A methionine sits in a loop of a DUF3298 domain-containing protein from Mycobacteriaceae, near a second loop rich in polar residues. Together they formed most of the site for the nanobody in this run. All structures and binding effects here were estimated by computation, and none has been tested at the bench.

The target: MDDGELPGGFGSGVTRIGSGVVAGRIVLLWYGKGAAHPNQSLGTVVIATHTATPITVDDLYQDRAAAQARLRTLLPQLDTSGRLNESAVSGEDIDANWLPTSSGLEVYVSVAHVMGDYVVVTVPWDQIADQLRPGMLDVLRAD

The starting nanobody: DVQLQASGGGSVQAGGSLRLSCVASQNVSSFDSVGWYRQVPGSQRERVALIFKDRTFYAGSVEGRFTISRDNAKNSIYLQMNNLKPEDSAVYYCRAGKTRIYWGQGTQVTVSS

Computed backbone of the complex, before any changes:
Amino acid sequence: MDDGELPGGFGSGVTRIGSGVVAGRIVLLWYGKGAAHPNQSLGTVVIATHTATPITVDDLYQDRAAAQARLRTLLPQLDTSGRLNESAVSGEDIDANWLPTSSGLEVYVSVAHVMGDYVVVTVPWDQIADQLRPGMLDVLRAD
Amino acid sequence: DVQLQASGGGSVQAGGSLRLSCVASQNVSSFDSVGWYRQVPGSQRERVALIFKDRTFYAGSVEGRFTISRDNAKNSIYLQMNNLKPEDSAVYYCRAGKTRIYWGQGTQVTVSS
Repeated sequence: MDDGELPGGFGSGVTRIGSGVVAGRIVLLWYGKGAAHPNQSLGTVVIATHTATPITVDDLYQDRAAAQARLRTLLPQLDTSGRLNESAVSGEDIDANWLPTSSGLEVYVSVAHVMGDYVVVTVPWDQIADQLRPGMLDVLRAD
Repeated sequence: DVQLQASGGGSVQAGGSLRLSCVASQNVSSFDSVGWYRQVPGSQRERVALIFKDRTFYAGSVEGRFTISRDNAKNSIYLQMNNLKPEDSAVYYCRAGKTRIYWGQGTQVTVSS
């Protein structure tokens, strides 16, 4: 399969090299058997530099269910593309693909192919920081 | 700062048509996203129609009856509403987005049976 790029210019690559984490995403373009159009698959990874181990969504949030509830409210409100609605954010794994940025938590929401496969929304840190495990924000934002 | 001015609402009998207009204070081609939303009192705003980059999306309840368009020369966004039904009665809002989200003021559409 080939390299893909999500709407908004989000391709594969290392997205952050900080003192606390190294992070990146992979976007792949592929055809399902019998499909008339290609599909895109996305993976994100955030590696804690001190341990050389992944930070998963289960490591990220103090209470994952509470964080998901917050995201279901925030993501459609912050989505400048207008593609997210209540149905698009109702899934149990809406928080699974994420990357830290200088301005906030970049969340990748899976949507139907006609909508671009994923919608990318950045949640400002001050709107989600209280949901993170103690000390996690400092690790994610360390330069 | 961006301002959006919506107009074209009114009262119409079922089966009729209306065209909503939304004029932007800056070039509409600069937005990645333009759309129309509607709200009935006591409910959340629902997306009716959206242009995102080069693609257009409609709510299932209006598909085939409504058409969103953008006219860059007039800095305007339109919603052509045909074959209107009483359930289309709502306040309609235009919306534009790129780095921020901008909302127009609402325009009332009332469809009588």

Numbering is sequential along each chain and follows no antibody scheme. At the start, binder Ser33, Arg47 and Arg95 hydrogen-bonded to the backbone of the target's polar loop, Asp79 to Arg83, and the backbone of binder Lys98 bonded to target Thr80. Binder Leu50, Phe52 and Ile101 rested against that loop, with Phe52 also reaching target Pro7. Binder Arg55 and Phe57 met the other loop at target Val114 and Met115. Each candidate was compared with the parent sequence, the best design up to that point.

If I had to sum up the prediction for p.Phe57Pro in a word, it would be worse. The phenyl ring in CDR2 had covered target Val114 and Met115, and with proline there the nanobody could not be placed reliably. Losing that hydrophobic cover may have been too costly in this background.

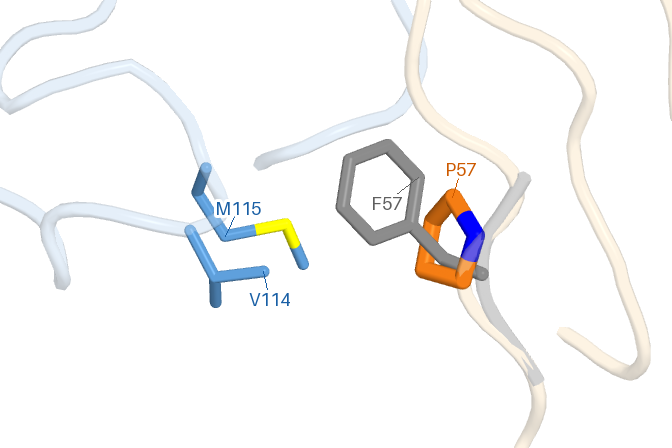
The p.Phe57Pro variant laid onto the parent pose near target Val114 and Met115, with the old side chain gray, the new one orange and target residues blue. Dashes in these pictures mark polar contacts in a single prediction; a bond that most other predictions lack is treated as absent in the text.

The way I saw it, p.Arg100Gly was a predicted gain for binding, and it became the parent sequence. This CDR3 position only grazed target Thr80 before and after, so the contacts did not explain the gain. Glycine may have let the binder's loop settle more comfortably.

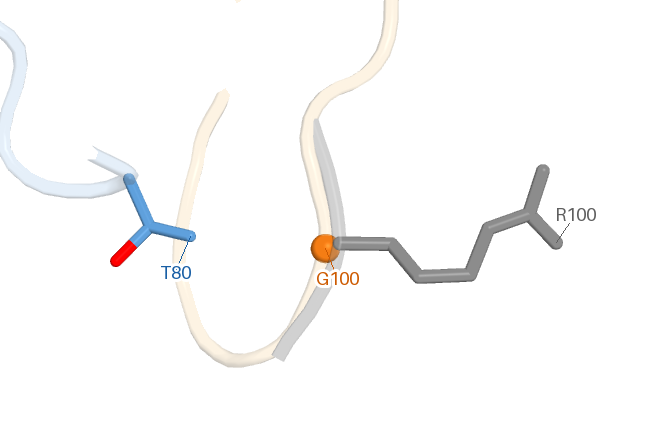
The p.Arg100Gly mutation beside target Thr80.

With p.Phe52Trp, the binder was predicted to rank above the parent sequence, and the mutation was carried forward. In the parent, this CDR2 phenylalanine lay against target Ser81 and Arg83. Tryptophan kept both and reached target Pro7 and Met115, suggesting that the larger ring helped by bridging the loops.

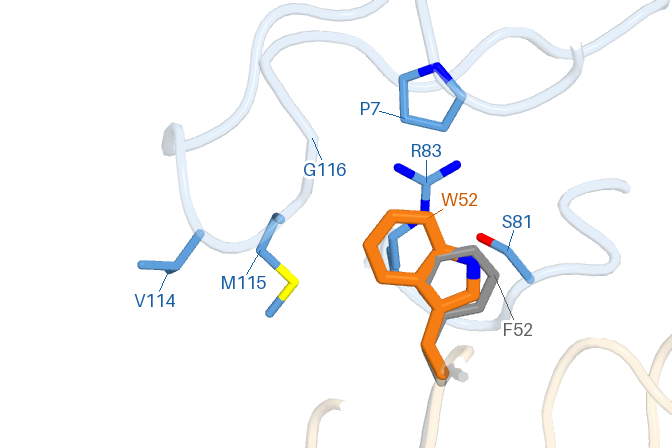
The p.Phe52Trp mutation among target Pro7, Ser81, Arg83 and Met115.

Summed up briefly, p.Ser33Leu was predicted to be far worse. The CDR1 serine had nestled against target Ser81 and bonded to the backbone of Thr80 and Ser81. Leucine, bulkier and lacking a hydroxyl, gave no convincing complex, probably because it could not fit so close to the loop.

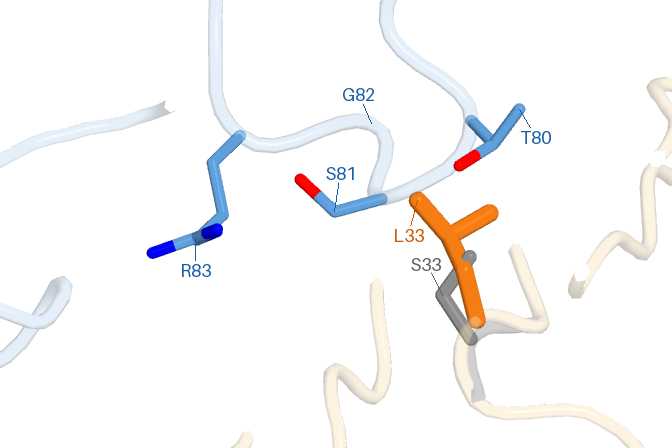
The p.Ser33Leu variant on the parent pose, with target Thr80 through Arg83.

I read p.Phe57Gly + p.Arg95Gly as a large loss for predicted binding. The pair removed the ring over target Val114 and Met115 along with CDR3's hydrogen bonds to the backbone of target Asp79 and Thr80. No dependable binding geometry remained, and the blame could not be divided between the mutations.

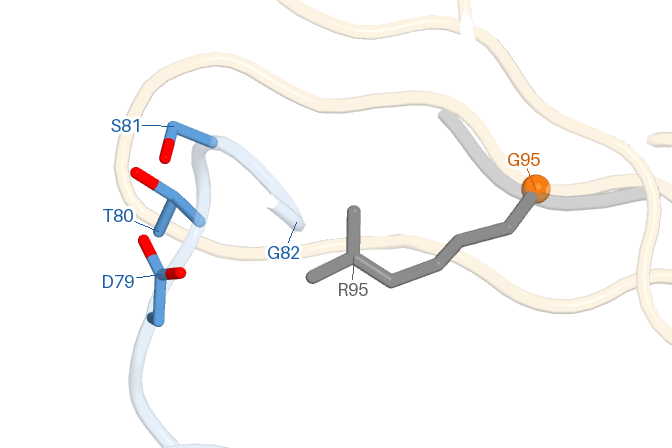
The p.Arg95Gly mutation overlaid on the parent pose near target Asp79 and Thr80.

With p.Ser33Ile + p.Ile101Met, the modelled binder ranked far below the parent sequence. Binder Ser33 had bonded to the polar loop, and Ile101 in CDR3 had leaned on target Leu78 and Thr80, but the candidate's placement was uncertain. I suspected crowding at position 33, although the methionine could also have contributed.

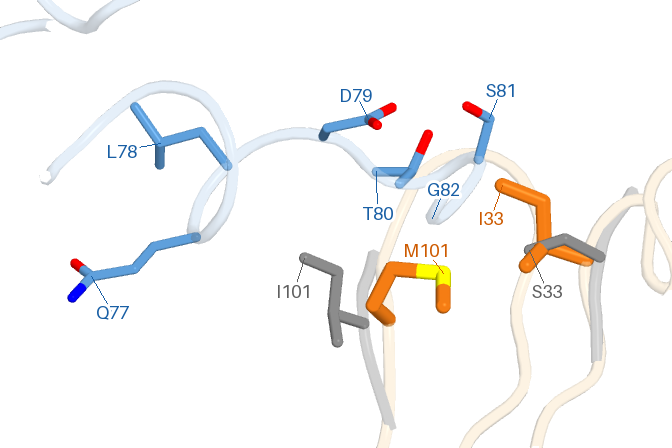
The p.Ser33Ile + p.Ile101Met variant on the parent pose, along target Gln77 through Gly82.

In a word, the forecast for p.Phe57Glu was neutral, and the parent sequence stayed. Glutamate gave up target Val114 but still touched Met115, presumably through its methylene groups. An aromatic ring therefore seemed dispensable here.

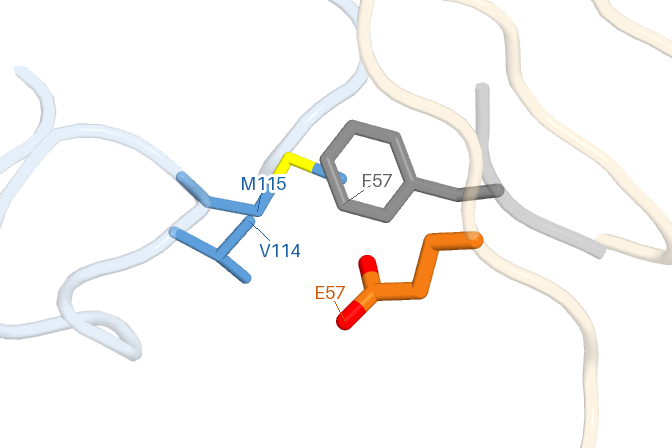
The p.Phe57Glu mutation facing target Val114 and Met115.

To my eye, p.Ile101Leu was a loss for computed binding. Leucine kept target Thr80 but let go of Leu78, and binder Arg95 lost its hydrogen bond to the Thr80 backbone. Moving a methyl branch was apparently enough to disturb a nearby polar contact.

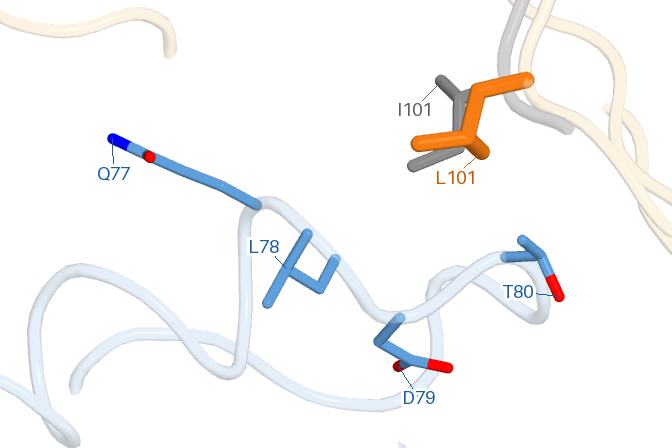
The p.Ile101Leu mutation near target Leu78 and Thr80.

With p.Thr99Ser, the binder was expected to rank alongside the parent sequence, which was retained. Either residue at this CDR3 position merely brushed target Thr80, so the missing methyl group probably had little to do at the interface.

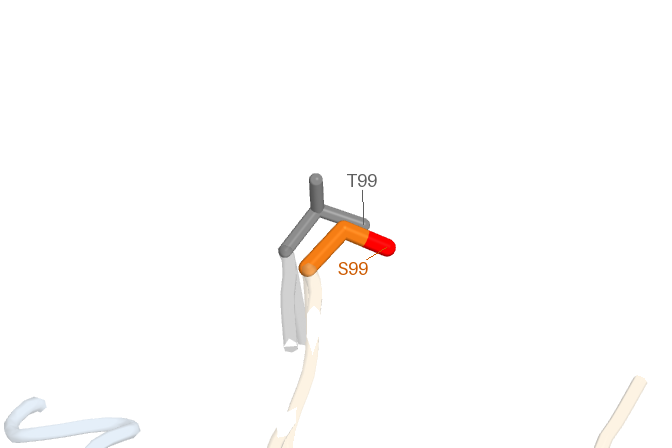
The p.Thr99Ser mutation, with no target residue near enough to draw.

My short verdict on p.Ser33Asn + p.Thr99Val, as modelled, was much worse. The candidate had no trustworthy position on the target. Binder Thr99 had hardly met target Thr80, whereas Ser33 had bonded to the loop's backbone, so I suspected that asparagine was too large despite being polar. The pairing left that unproven.

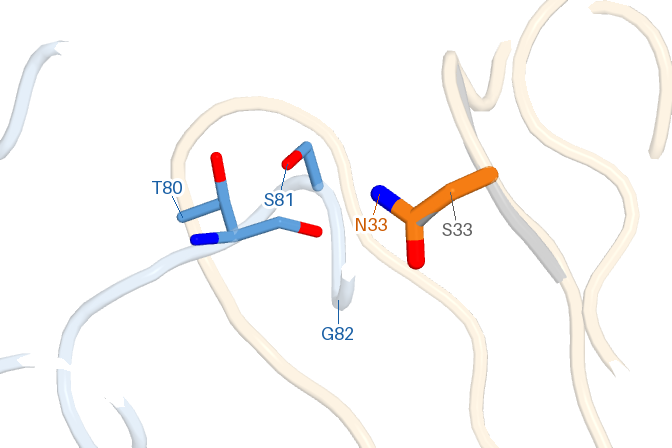
The p.Ser33Asn mutation placed on the parent pose beside target Thr80, Ser81 and Gly82.

As I saw it, p.Trp52Tyr + p.Phe57Glu was a predicted loss for binding. Tyrosine held target Ser81 and Arg83 but fell short of Pro7 and Met115. Glutamate again kept only target Met115, which binder Arg55 now also touched. Since p.Phe57Glu alone had been neutral, the smaller ring at position 52 was the likelier cause.

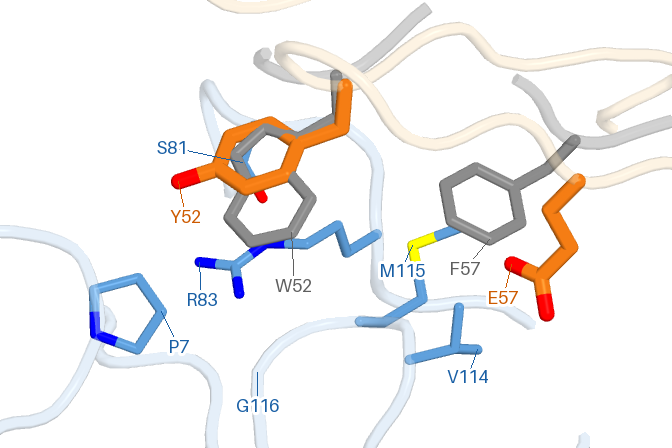
The p.Trp52Tyr + p.Phe57Glu mutations with target Pro7, Ser81, Arg83, Val114 and Met115.

Carrying p.Thr99Val + p.Gly100Leu, the binder ranked well below the parent sequence in predicted binding. Both positions still only skimmed target Thr80, while binder Arg55 stopped resting against target Val114. Those changes hardly explained so large a drop, and altered CDR3 shape was only my guess.

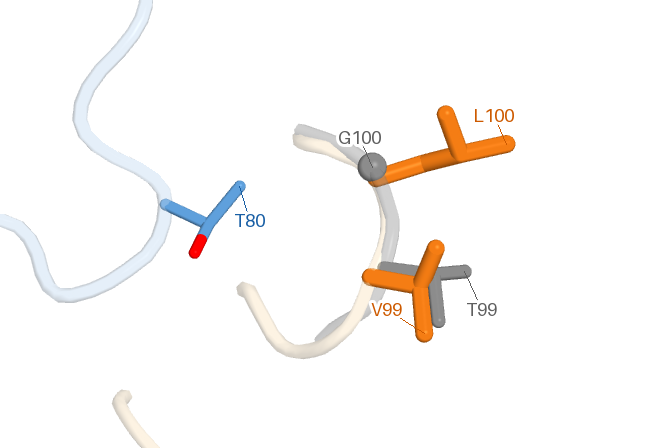
The p.Thr99Val + p.Gly100Leu mutations near target Thr80.

If I had to give p.Arg55Glu + p.Phe57Pro one word, the prediction was better, and both entered the parent sequence. In CDR2, Arg55 had touched target Val114 and bonded to its backbone, whereas Glu55 lay against both Val114 and Met115 without that bond. Pro57 kept only target Met115, and binder Trp52 lost target Ser81. Proline had hurt the starting design, so context evidently mattered. Glu55 may have replaced the ring's cover, but Trp52 and Gly100 had also arrived since then, and neither new mutation could take sole credit.

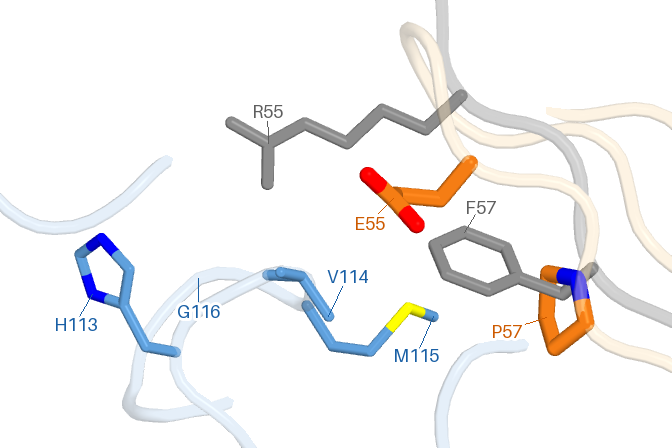
The p.Arg55Glu + p.Phe57Pro mutations along target His113 through Gly116.

I took p.Leu50His + p.Gly100Ile as a heavy loss for expected binding. Leu50 in CDR2 had sat against target Gly82 and Arg83, while binder Gly100 was at the fringe near Thr80. No credible complex emerged. A polar ring at position 50, a stiffer CDR3 or both could have been responsible.

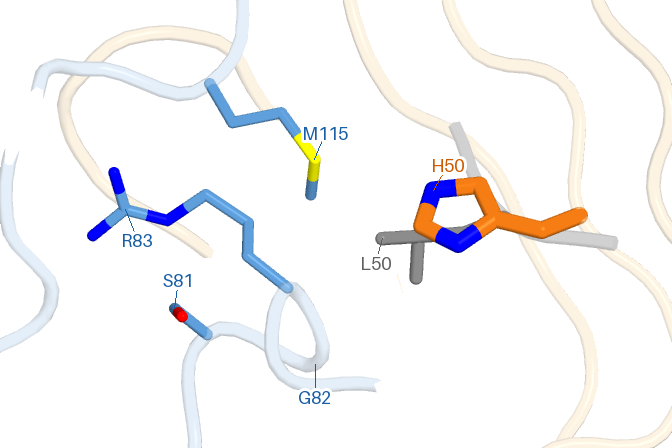
The p.Leu50His mutation on the parent pose near target Gly82, Arg83 and Met115.

With p.Ser33Thr, the binder was computed to rank far below the parent sequence. Threonine still touched target Ser81 and bonded to its backbone, but the bond to Thr80 disappeared. A new contact between binder Trp52 and target Gly116 did not compensate. Even one added methyl group seemed to spoil the hydroxyl's placement.

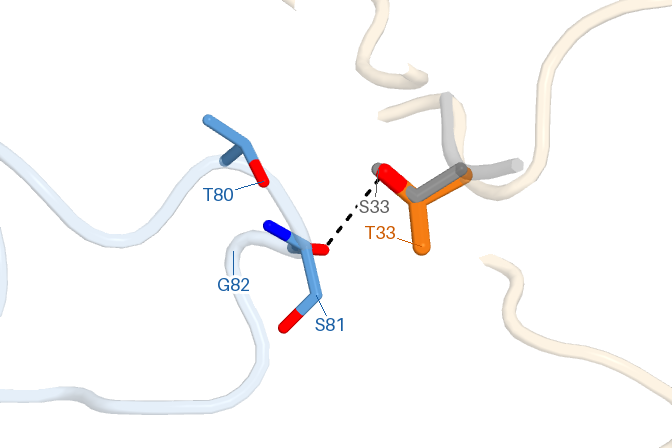
The p.Ser33Thr mutation beside target Thr80, Ser81 and Gly82.

Put briefly, the prediction for p.Ile101Tyr was far worse. Tyrosine stayed on target Thr80 and gained a hydrogen bond to the Gln77 backbone, but it lost Leu78, and binder Ser33 lost its bond to target Thr80. As with leucine here, the replacement appeared to loosen the hold on the polar loop.

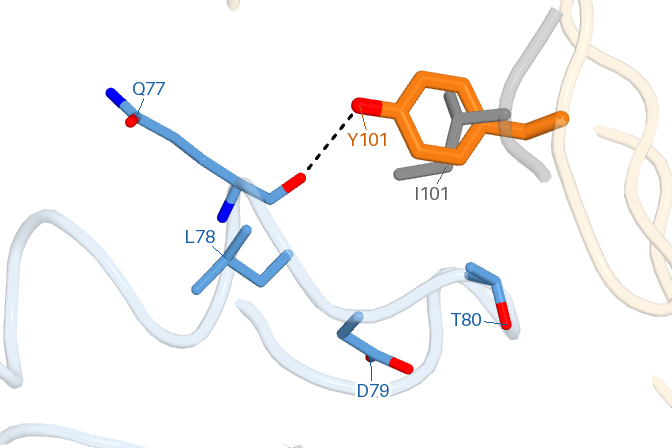
The p.Ile101Tyr mutation with target Gln77 through Thr80.

The way I read it, p.Leu50Lys was a large predicted loss for binding. Leucine had covered target Gly82 and Arg83, and with lysine the nanobody found no clear seat. Burying a positive charge near the target's arginine was plausibly the trouble.

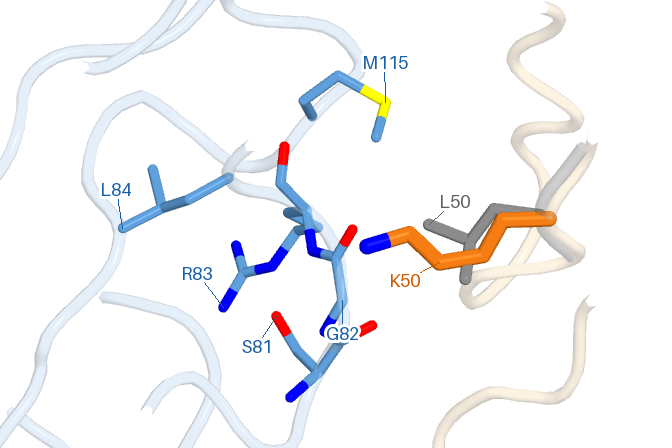
The p.Leu50Lys variant on the parent pose, with target Ser81 through Leu84 and Met115.

With p.Ser33Arg + p.Ile101Thr, the binder fell far below the parent sequence in the predictions. Its placement was too uncertain to assign contacts. Arginine probably crowded the target backbone where serine had bonded, and threonine offered less hydrophobic surface for target Leu78 and Thr80, though their effects were not separated.

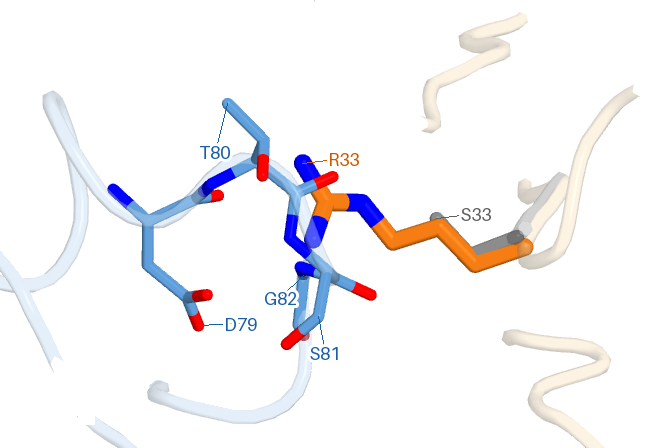
The p.Ser33Arg mutation on the parent pose beside target Asp79 through Gly82.

The best design overall carried p.Phe52Trp + p.Arg55Glu + p.Phe57Pro + p.Arg100Gly. It was predicted to be a far better binder than the starting nanobody, with moderate confidence in the modelled interface.

Its sequence: DVQLQASGGGSVQAGGSLRLSCVASQNVSSFDSVGWYRQVPGSQRERVALIWKDETPYAGSVEGRFTISRDNAKNSIYLQMNNLKPEDSAVYYCRAGKTGIYWGQGTQVTVSS

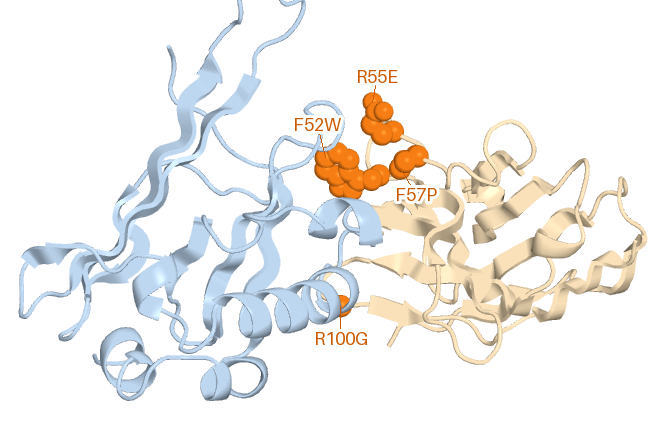
The whole final complex, with the target pale blue, the binder pale orange and side chains that differ from the start shown as orange spheres.

The predictions favored a binder that hydrogen-bonded to the backbone of target Asp79 through Arg83, using Ser33, Arg47 and Arg95, although Arg47 was never varied and Arg95 never alone. Around those bonds they favored aliphatic side chains, with binder Leu50 against target Gly82 and Arg83 and the beta-branched Ile101 against target Leu78 and Thr80. A large aromatic residue, binder Trp52, linked target Pro7, Arg83 and Met115. Binder positions 55 and 57 allowed more variety over target Val114 and Met115, with glutamate and proline favored together, and glycine did best at position 100. The changes to avoid, by these predictions, were anything larger than serine at 33, a positive charge at 50, a smaller ring at 52 and a reshaped side chain at 101.